The target was the PUA domain of probable tRNA pseudouridine synthase B from Pyrococcus horikoshii.

Target sequence: LPKIWIKDSAVAAVAHGANLTVPGIVKLNVGIKRGDLVAIMTLKDELVALGKAMMTSQEMMQRSKGIAVDVEKVFM

Starting antibody Fv, with each chain numbered sequentially: VH: EVQLVESGGGLVQPGGSLRLSCAASGFTFSDYMMSWVRQAPGKGPEWVANINPEGDSTHYVDSVKGRFTISRDNAKNSLYLQMNSLRAEDTAVYYCARISDIDPYLDYWGQGTLVTVSS VL: DIQMTQSPSSLSASVGDRVTVTCRASEFVDHLLNWYQQKPGKAPKVLIYAADDLQSGVPSRFSGSGSGTDFTLTISSLQPEDFATYYCQQMNYKRSTFGQGTKLEIK

This is the structural model for those sequences.
């Protein structure tokens, strides 16, 4: 699955089912399309959640705000 | 022109049921998340429920969980709210609203249908 | 649940005044904050979304600011048609909460 790595400060919110917003992103795989299933990862490469990408990889890199991933299933 | 028209409101006794409908036109209904929002007399709006475009992911405010069901029929361009076990505090104008596909906000609202739950 | 608290609950102002309304979230909501205007007998109408983005067709005298927990709606020069009740709303795809409203009245 395409991966998105998030800040430590965003992990708790996402683990409780909050959507991932752009400011929480540290790095991501290229090639993500809107609607893709993506894996949200800690910086230690631990799986936090799966969700639907609401933005492309380029949009996530270019935007300063907004929902990047609609979280569907939490593992942490 | 985007239009949302609610129907099915009325007077009902506590413990009763109603089904609200919302007819959508002027946009590709099956592409949009949709919402129900209610507003009690003299109060601000209260979000009730959301449904995704496919109709298979729903979310509710805690006070209506287990009693209300949001659904949609994309072939009929229609959104529904089945309300069971109605209580006096469910009395409100119920609005159908469209969720924007860019950032989450309610960009179009219907004019509402009144539900009165009274003995 | 996230609580949204607006201030003031009501205010009186004159045409031409600069008006500010604030909204505070009980938890961090990033920029996921919207502002709506409602006139008596009508559904709310979105003015501002994502904290500071102006909805198409809304006059530029309306602006929004803030992120995190503290947000402000500003009307730079009040017009007669701006007398209404204003609501903030935090929203994501799973949950939403509105503030209790700010009623703006003619002085």
């Amino acid at each position: 699955l395409p991966k998105i790595w998030i800040k430590d400060s965003a992990v708790a919110a996402v683990a409780h089912g909050a959507n991932l917003t752009v400011p929480g992103i540290v790095k991501l795989n290229v090639g993500i399309k809107r609607g893709d299933l993506v894996a949200i990862m800690t910086l230690k490469d631990e799986l936090v959640a799966l969700g639907k990408a609401m933005m492309t990889s380029q949009e996530m890199m270019q935007r300063s705000k907004g929902i990047a991933v609609d979280v569907e299933k939490v593992f942490m | 022109e985007v239009q949302l028209v609610e129907s099915g409101g009325g007077l009902v006794q506590p413990g009763g049921s109603l089904r609200l409908s919302c007819a959508a036109s002027g946009f590709t209904f099956s592409d949009y998340m949709m919402s129900w929002v209610r507003q009690a007399p003299g109060k601000g709006p209260e979000w009730v429920a959301n449904i995704n475009p496919e109709g298979d992911s729903t979310h509710y405010v805690d006070s209506v969980k287990g009693r209300f069901t949001i659904s949609r029929d994309n072939a009929k361009n229609s959104l529904y709210l089945q309300m069971n076990s109605l209580r006096a505090e469910d009395t409100a104008v119920y609005y159908c609203a469209r969720i924007s596909d860019i950032d989450p906000y309610l960009d179009y609202w219907g004019q509402g249908t009144l539900v009165t739950v009274s003995s | 649940d996230i609580q949204m608290t607006q201030s003031p609950s009501s205010l009186s102002a004159s045409v031409g005044d600069r008006v500010t309304v604030t909204c505070r979230a009980s938890e961090f909501v990033d920029h996921l904050l919207n502002w709506y205007q409602q006139k008596p007998g009508k559904a709310p109408k979105v003015l501002i979304y994502a904290a500071d983005d102006l909805q198409s067709g809304v006059p530029s005298r309306f602006s929004g600011s803030g992120s995190g927990t503290d947000f402000t709606l500003t009307i730079s020069s009040l017009q007669p048609e701006d007398f209404a009740t204003y609501y903030c709303q935090q929203m994501n795809y799973k949950r939403s909460t509105f503030g209790q409203g700010t009623k703006l009245e003619i002085k």

Nothing was tested in the laboratory: every structure and every effect on binding described here is a model's prediction.

## Candidate 1: VL L32V

The first substitution shortened a leucine in CDR-L1. Its contacts were unknown, because the starting design could not be placed reliably on the target. The candidate was a poorer predicted binder. Its placement was also uncertain, so no contact could explain the loss, and the starting design remained the running best.

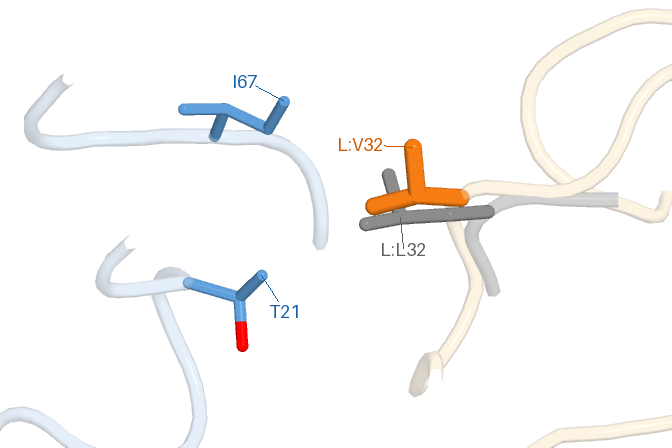
VL L32V, with the old side chain in gray, the new one in orange, and target T21 and I67 in blue. Here and below, any dashes link polar atoms that lie close in one sampled model; the text counts only contacts that most of the models share.

## Candidate 2: VL Y93W

In CDR-L3, a tyrosine with no established contacts became the larger tryptophan. Predicted affinity decreased. No dependable binding orientation emerged to show why, and the substitution was dropped.

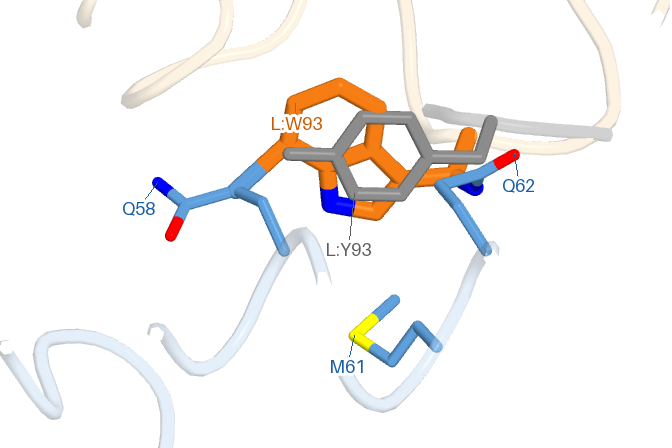
VL Y93W with target Q58, M61 and Q62, the old binder superimposed on the new pose.

## Candidate 3: VL Y93N

The same tyrosine was exchanged for asparagine, which is small and polar. This was predicted to be tolerated, with no clear gain or loss. The complex remained poorly defined, but the result suggested that the aromatic ring contributed little. The running best did not change.

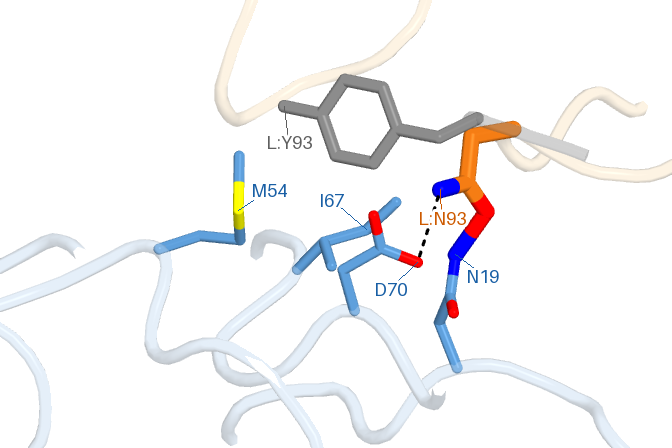
VL Y93N alongside target N19, M54, I67 and D70.

## Candidate 4: VL D53E

This substitution lengthened a CDR-L2 aspartate, whose partners were unknown, while keeping its negative charge. It was predicted to impair binding and was discarded. Without a trustworthy pose the cause was unclear, although charge alone apparently did not make the two acids interchangeable.

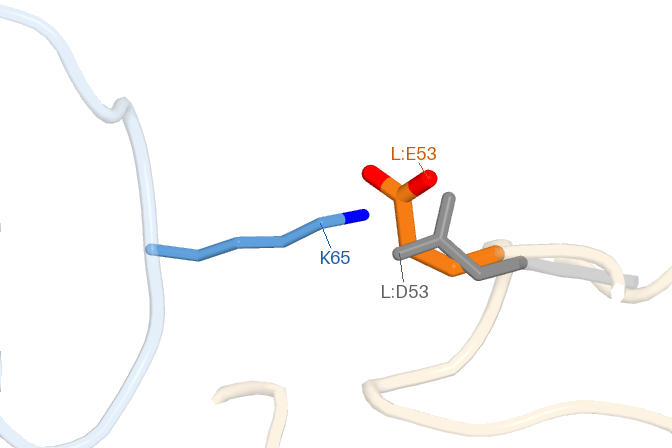
VL D53E shown with target K65.

## Candidate 5: VL Y93L

VL Y93, still without assignable contacts, was next replaced by leucine. Predicted affinity increased, and this candidate became the running best. The Fv now had a well-defined position, with VL L93 resting against target N19, M54, I67 and D70. Leucine's branched hydrocarbon probably fitted the nonpolar surface of target M54 and I67 better than an aromatic ring or a polar amide.

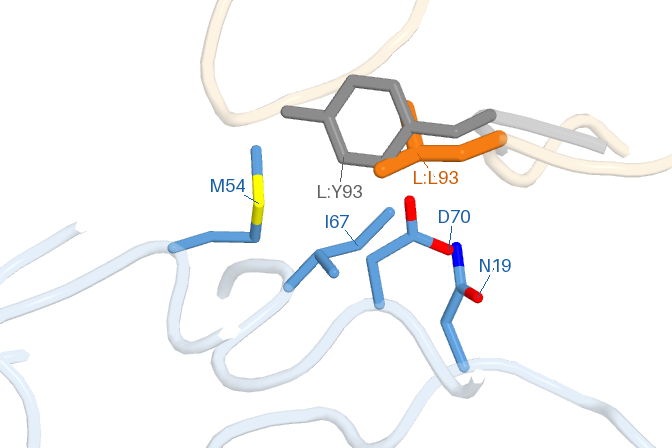
VL Y93L with target N19, M54, I67 and D70.

## Candidate 6: VH I102V

In CDR-H3, I102 lay against target M55 and R63, and valine trimmed it by one carbon. The modelled interface improved, so the substitution was carried forward with VL Y93L. VH V102 touched target M54 and M55, and its backbone formed a hydrogen bond with that of target I67. The smaller side chain may have let the loop settle close enough for the main chains to pair.

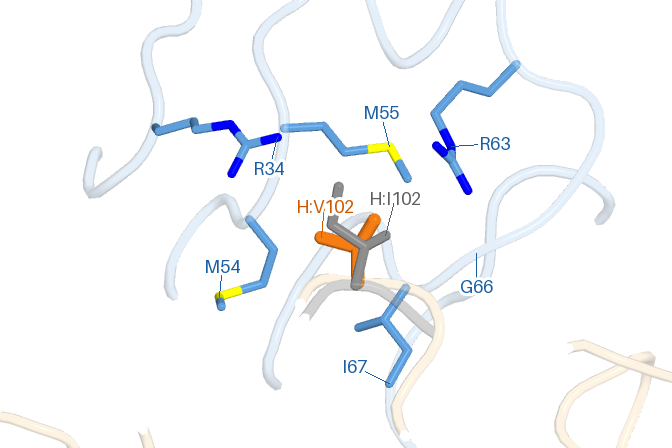
VH I102V among target R34, M54, M55, R63, G66 and I67.

## Candidate 7: VH P104E

Further along CDR-H3, a proline in contact with target I67 became glutamate. The change was predicted to be severely damaging, and proline stayed. The Fv could no longer be placed with confidence. Proline both restrains a loop and offers a nonpolar ring, and a flexible, charged residue probably did neither job.

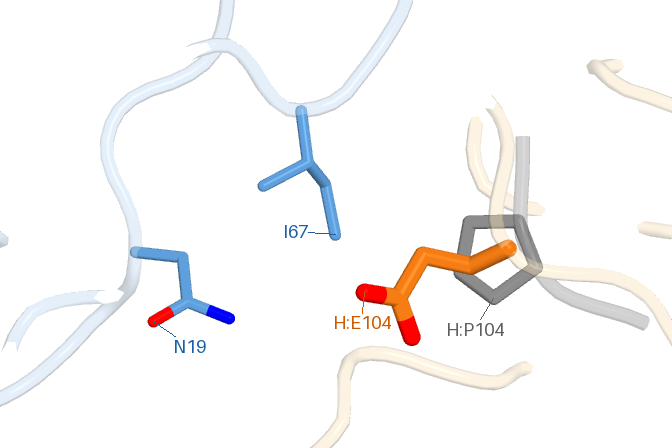
VH P104E shown with target N19 and I67.

## Candidate 8: VL D30N

D30 in CDR-L1 formed a hydrogen bond to target T21 and sat against both T21 and P23. Replacing it with its neutral counterpart, asparagine, gave a poorer predicted binder, which was set aside. The hydrogen bond survived, but the packing did not. Aspartate may have held this loop more snugly against the target.

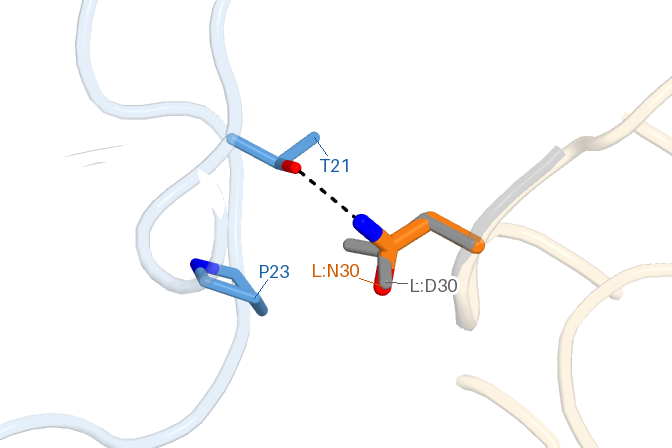
VL D30N beside target T21 and P23.

## Candidate 9: VL K94A

Alanine replaced a CDR-L3 lysine that made a salt bridge with target D70, touched target V71 and hydrogen-bonded to its backbone. The modelled interface deteriorated, so lysine was retained. Alanine found no lasting partner, and VL L32 also lost its contact with target T21. The long, positive side chain probably acted as an anchor that helped position neighbouring CDR-L1 too.

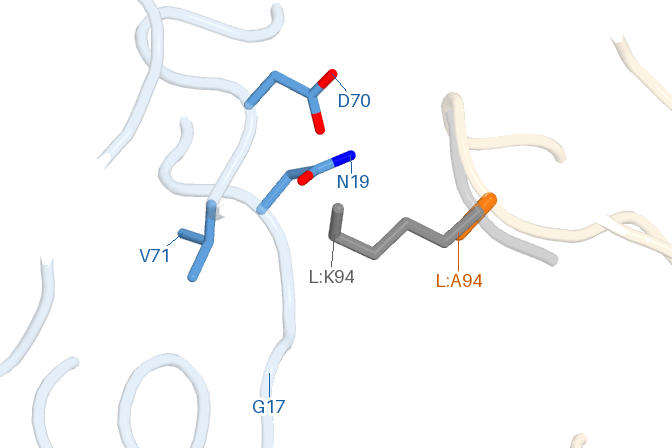
VL K94A with target G17, N19, D70 and V71.

## Candidate 10: VH D103Q

D103 in CDR-H3, which formed a salt bridge with target R63, was changed to the longer, neutral glutamine. Predicted affinity decreased sharply, and the candidate was rejected. Its binding orientation became uncertain, suggesting that the charge pair had helped hold the loop on the target.

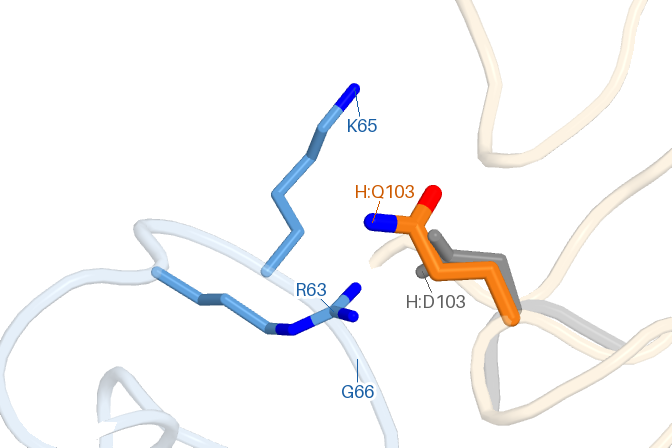
VH D103Q shown with target R63, K65 and G66.

## Candidate 11: VH M33W

In CDR-H1, tryptophan took the place of a methionine that made no consistent contact with the target. The substitution was predicted to be advantageous and joined the running best. VH W33 pressed against target D70, while VH E54 in CDR-H2 gained a salt bridge with target K52. The broad ring may have filled a gap and steadied this side of the interface.

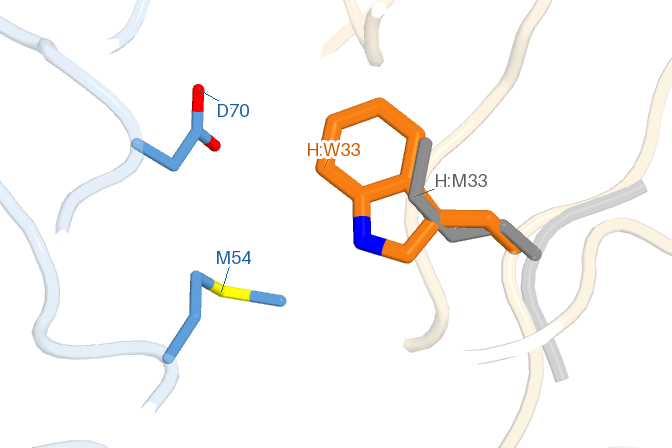
VH M33W beside target M54 and D70.

## Candidate 12: VH D103R

Here the aspartate paired with target R63 became arginine, reversing its charge. This was a far poorer predicted binder, and the running best stood. No reliable pose remained. Losing the salt bridge was again a likely cause, perhaps compounded by repulsion between the arginines.

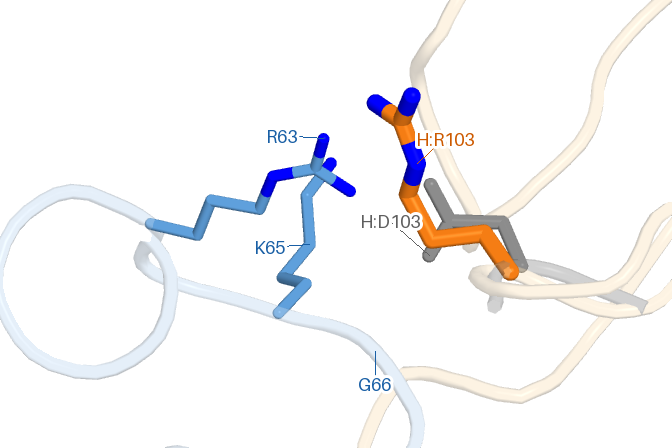
VH D103R with target R63, K65 and G66.

## Candidate 13: VH D101W

Another CDR-H3 aspartate, D101, formed a salt bridge with target R34. Substituting tryptophan was predicted to impair binding greatly, so aspartate was kept. The ring lay against target R34 and M54 but could not supply the charge pair. Elsewhere, VH W33 lost contact with target D70, VH E54 with target K52, and VH V102 with target M54. The added bulk probably displaced VH, costing more than the new packing returned.

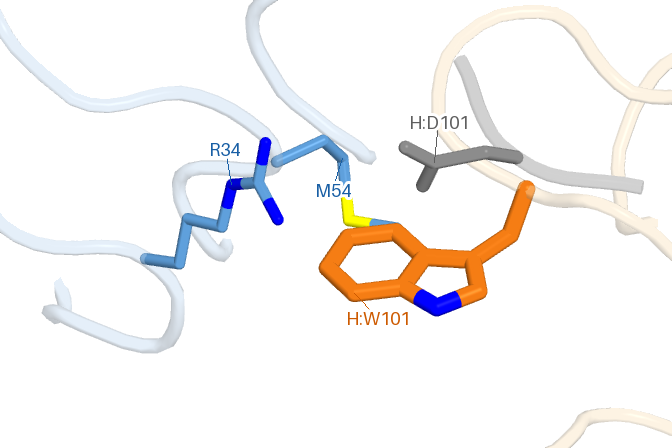
VH D101W alongside target R34 and M54.

## Candidate 14: VH W33Y

The tryptophan introduced into CDR-H1, which touched target D70, was exchanged for tyrosine. The result was a better predicted binder and became the running best. VH Y33 kept that contact, reached target M54 and added a hydrogen bond to D70. An aromatic ring seemed to suit this site better than methionine, and tyrosine's hydroxyl probably made it the better partner for the target's carboxylate.

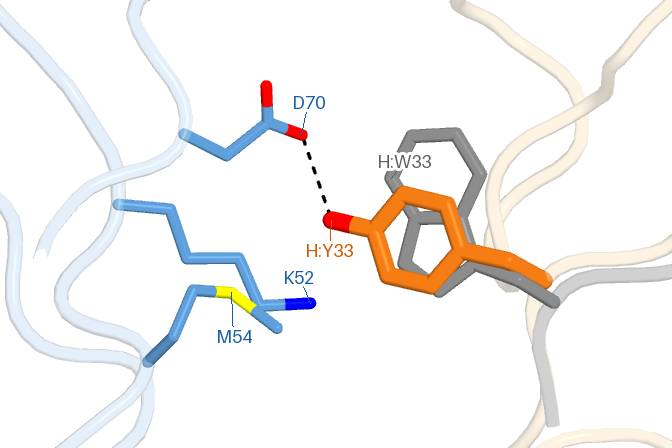
VH W33Y with target K52, M54 and D70.

## Candidate 15: VL A50E

A50 in CDR-L2 sat against target K65 and hydrogen-bonded to it through the VL backbone. Glutamate brought a negative charge near that lysine. The modelled interface deteriorated markedly, and alanine stayed. Both interactions persisted, so the contacts did not explain the result. No new salt bridge appeared, and a larger acid may have been hard to accommodate near VL D52 and D53.

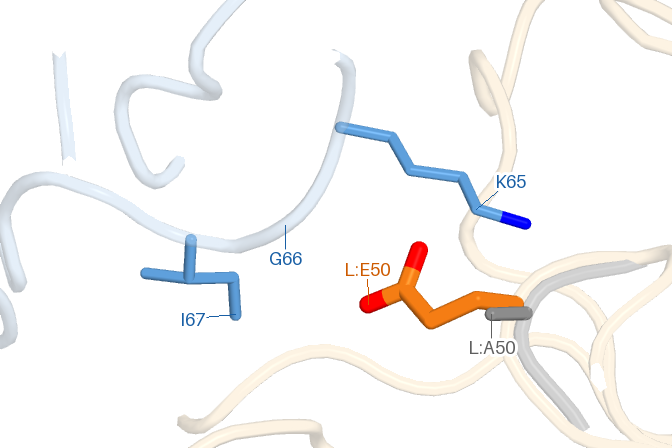
VL A50E beside target K65, G66 and I67.

## Candidate 16: VH D103Y

Tyrosine, whose ring can stack against arginine, replaced the aspartate paired with target R63. It was predicted to be highly damaging and was not adopted. The Fv again lost its defined placement. With an amide, a base and an aromatic all faring badly, this position most likely depended on negative charge.

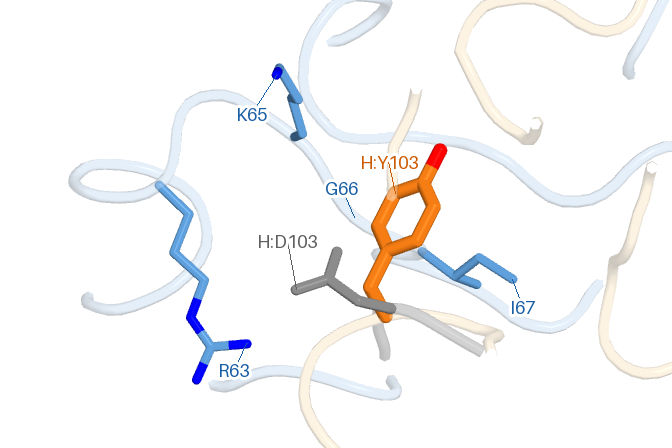
VH D103Y shown with target R63, K65, G66 and I67.

## Candidate 17: VL L93V

In the running best, VL L93 nestled against target M54, I67 and D70 and made a backbone hydrogen bond to target N19. When it was shortened to valine, predicted affinity decreased steeply, so leucine was retained. Of those contacts, only the one with D70 remained. Valine branches closer to the backbone and probably could not reach the nonpolar patch, suggesting that length and shape mattered as well as hydrophobicity.

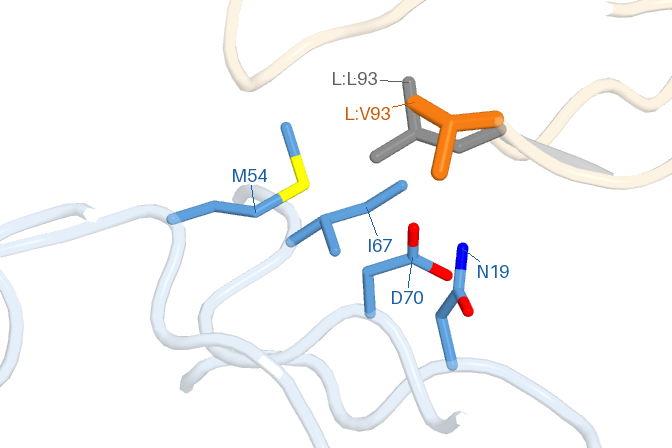
VL L93V with target N19, M54, I67 and D70.

## The resulting design

Candidate 14 was the best overall. It carried VH M33Y/I102V and VL Y93L, had a confidently modelled interface, and was a far better predicted binder than the starting Fv.

Final sequence: VH: EVQLVESGGGLVQPGGSLRLSCAASGFTFSDYYMSWVRQAPGKGPEWVANINPEGDSTHYVDSVKGRFTISRDNAKNSLYLQMNSLRAEDTAVYYCARISDVDPYLDYWGQGTLVTVSS VL: DIQMTQSPSSLSASVGDRVTVTCRASEFVDHLLNWYQQKPGKAPKVLIYAADDLQSGVPSRFSGSGSGTDFTLTISSLQPEDFATYYCQQMNLKRSTFGQGTKLEIK

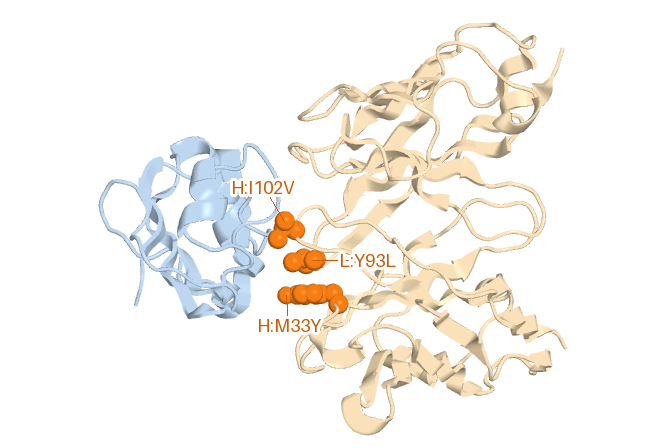
The final complex, with the target in pale blue, the Fv in pale orange, and the side chains of VH M33Y/I102V and VL Y93L as orange spheres.

## What this target wanted from a binder

The predictions favored closely fitted nonpolar side chains over target M54, M55 and I67: leucine at VL 93, valine at VH 102 and proline at VH 104, with VL L32 spanning target I67 and T21. At VH 33 they favored tyrosine, which could both touch target M54 and hydrogen-bond to target D70.

Around that patch, they favored complementary charges. VH D101 paired with target R34, VH D103 with target R63, and VL K94 with target D70, and every replacement tried at these positions lowered predicted affinity. VH E54 also paired with target K52, and VL D52 and D53 with target K65, although VH E54 and VL D52 were never varied. Aspartate was preferred to glutamate at VL 53, and to asparagine at VL 30, beside target T21 and P23.

The predictions argued against removing the tested salt bridges, putting glutamate at VH 104 or VL 50, putting tryptophan at VH 101 or VL 93, and shortening VL L32 or L93 to valine.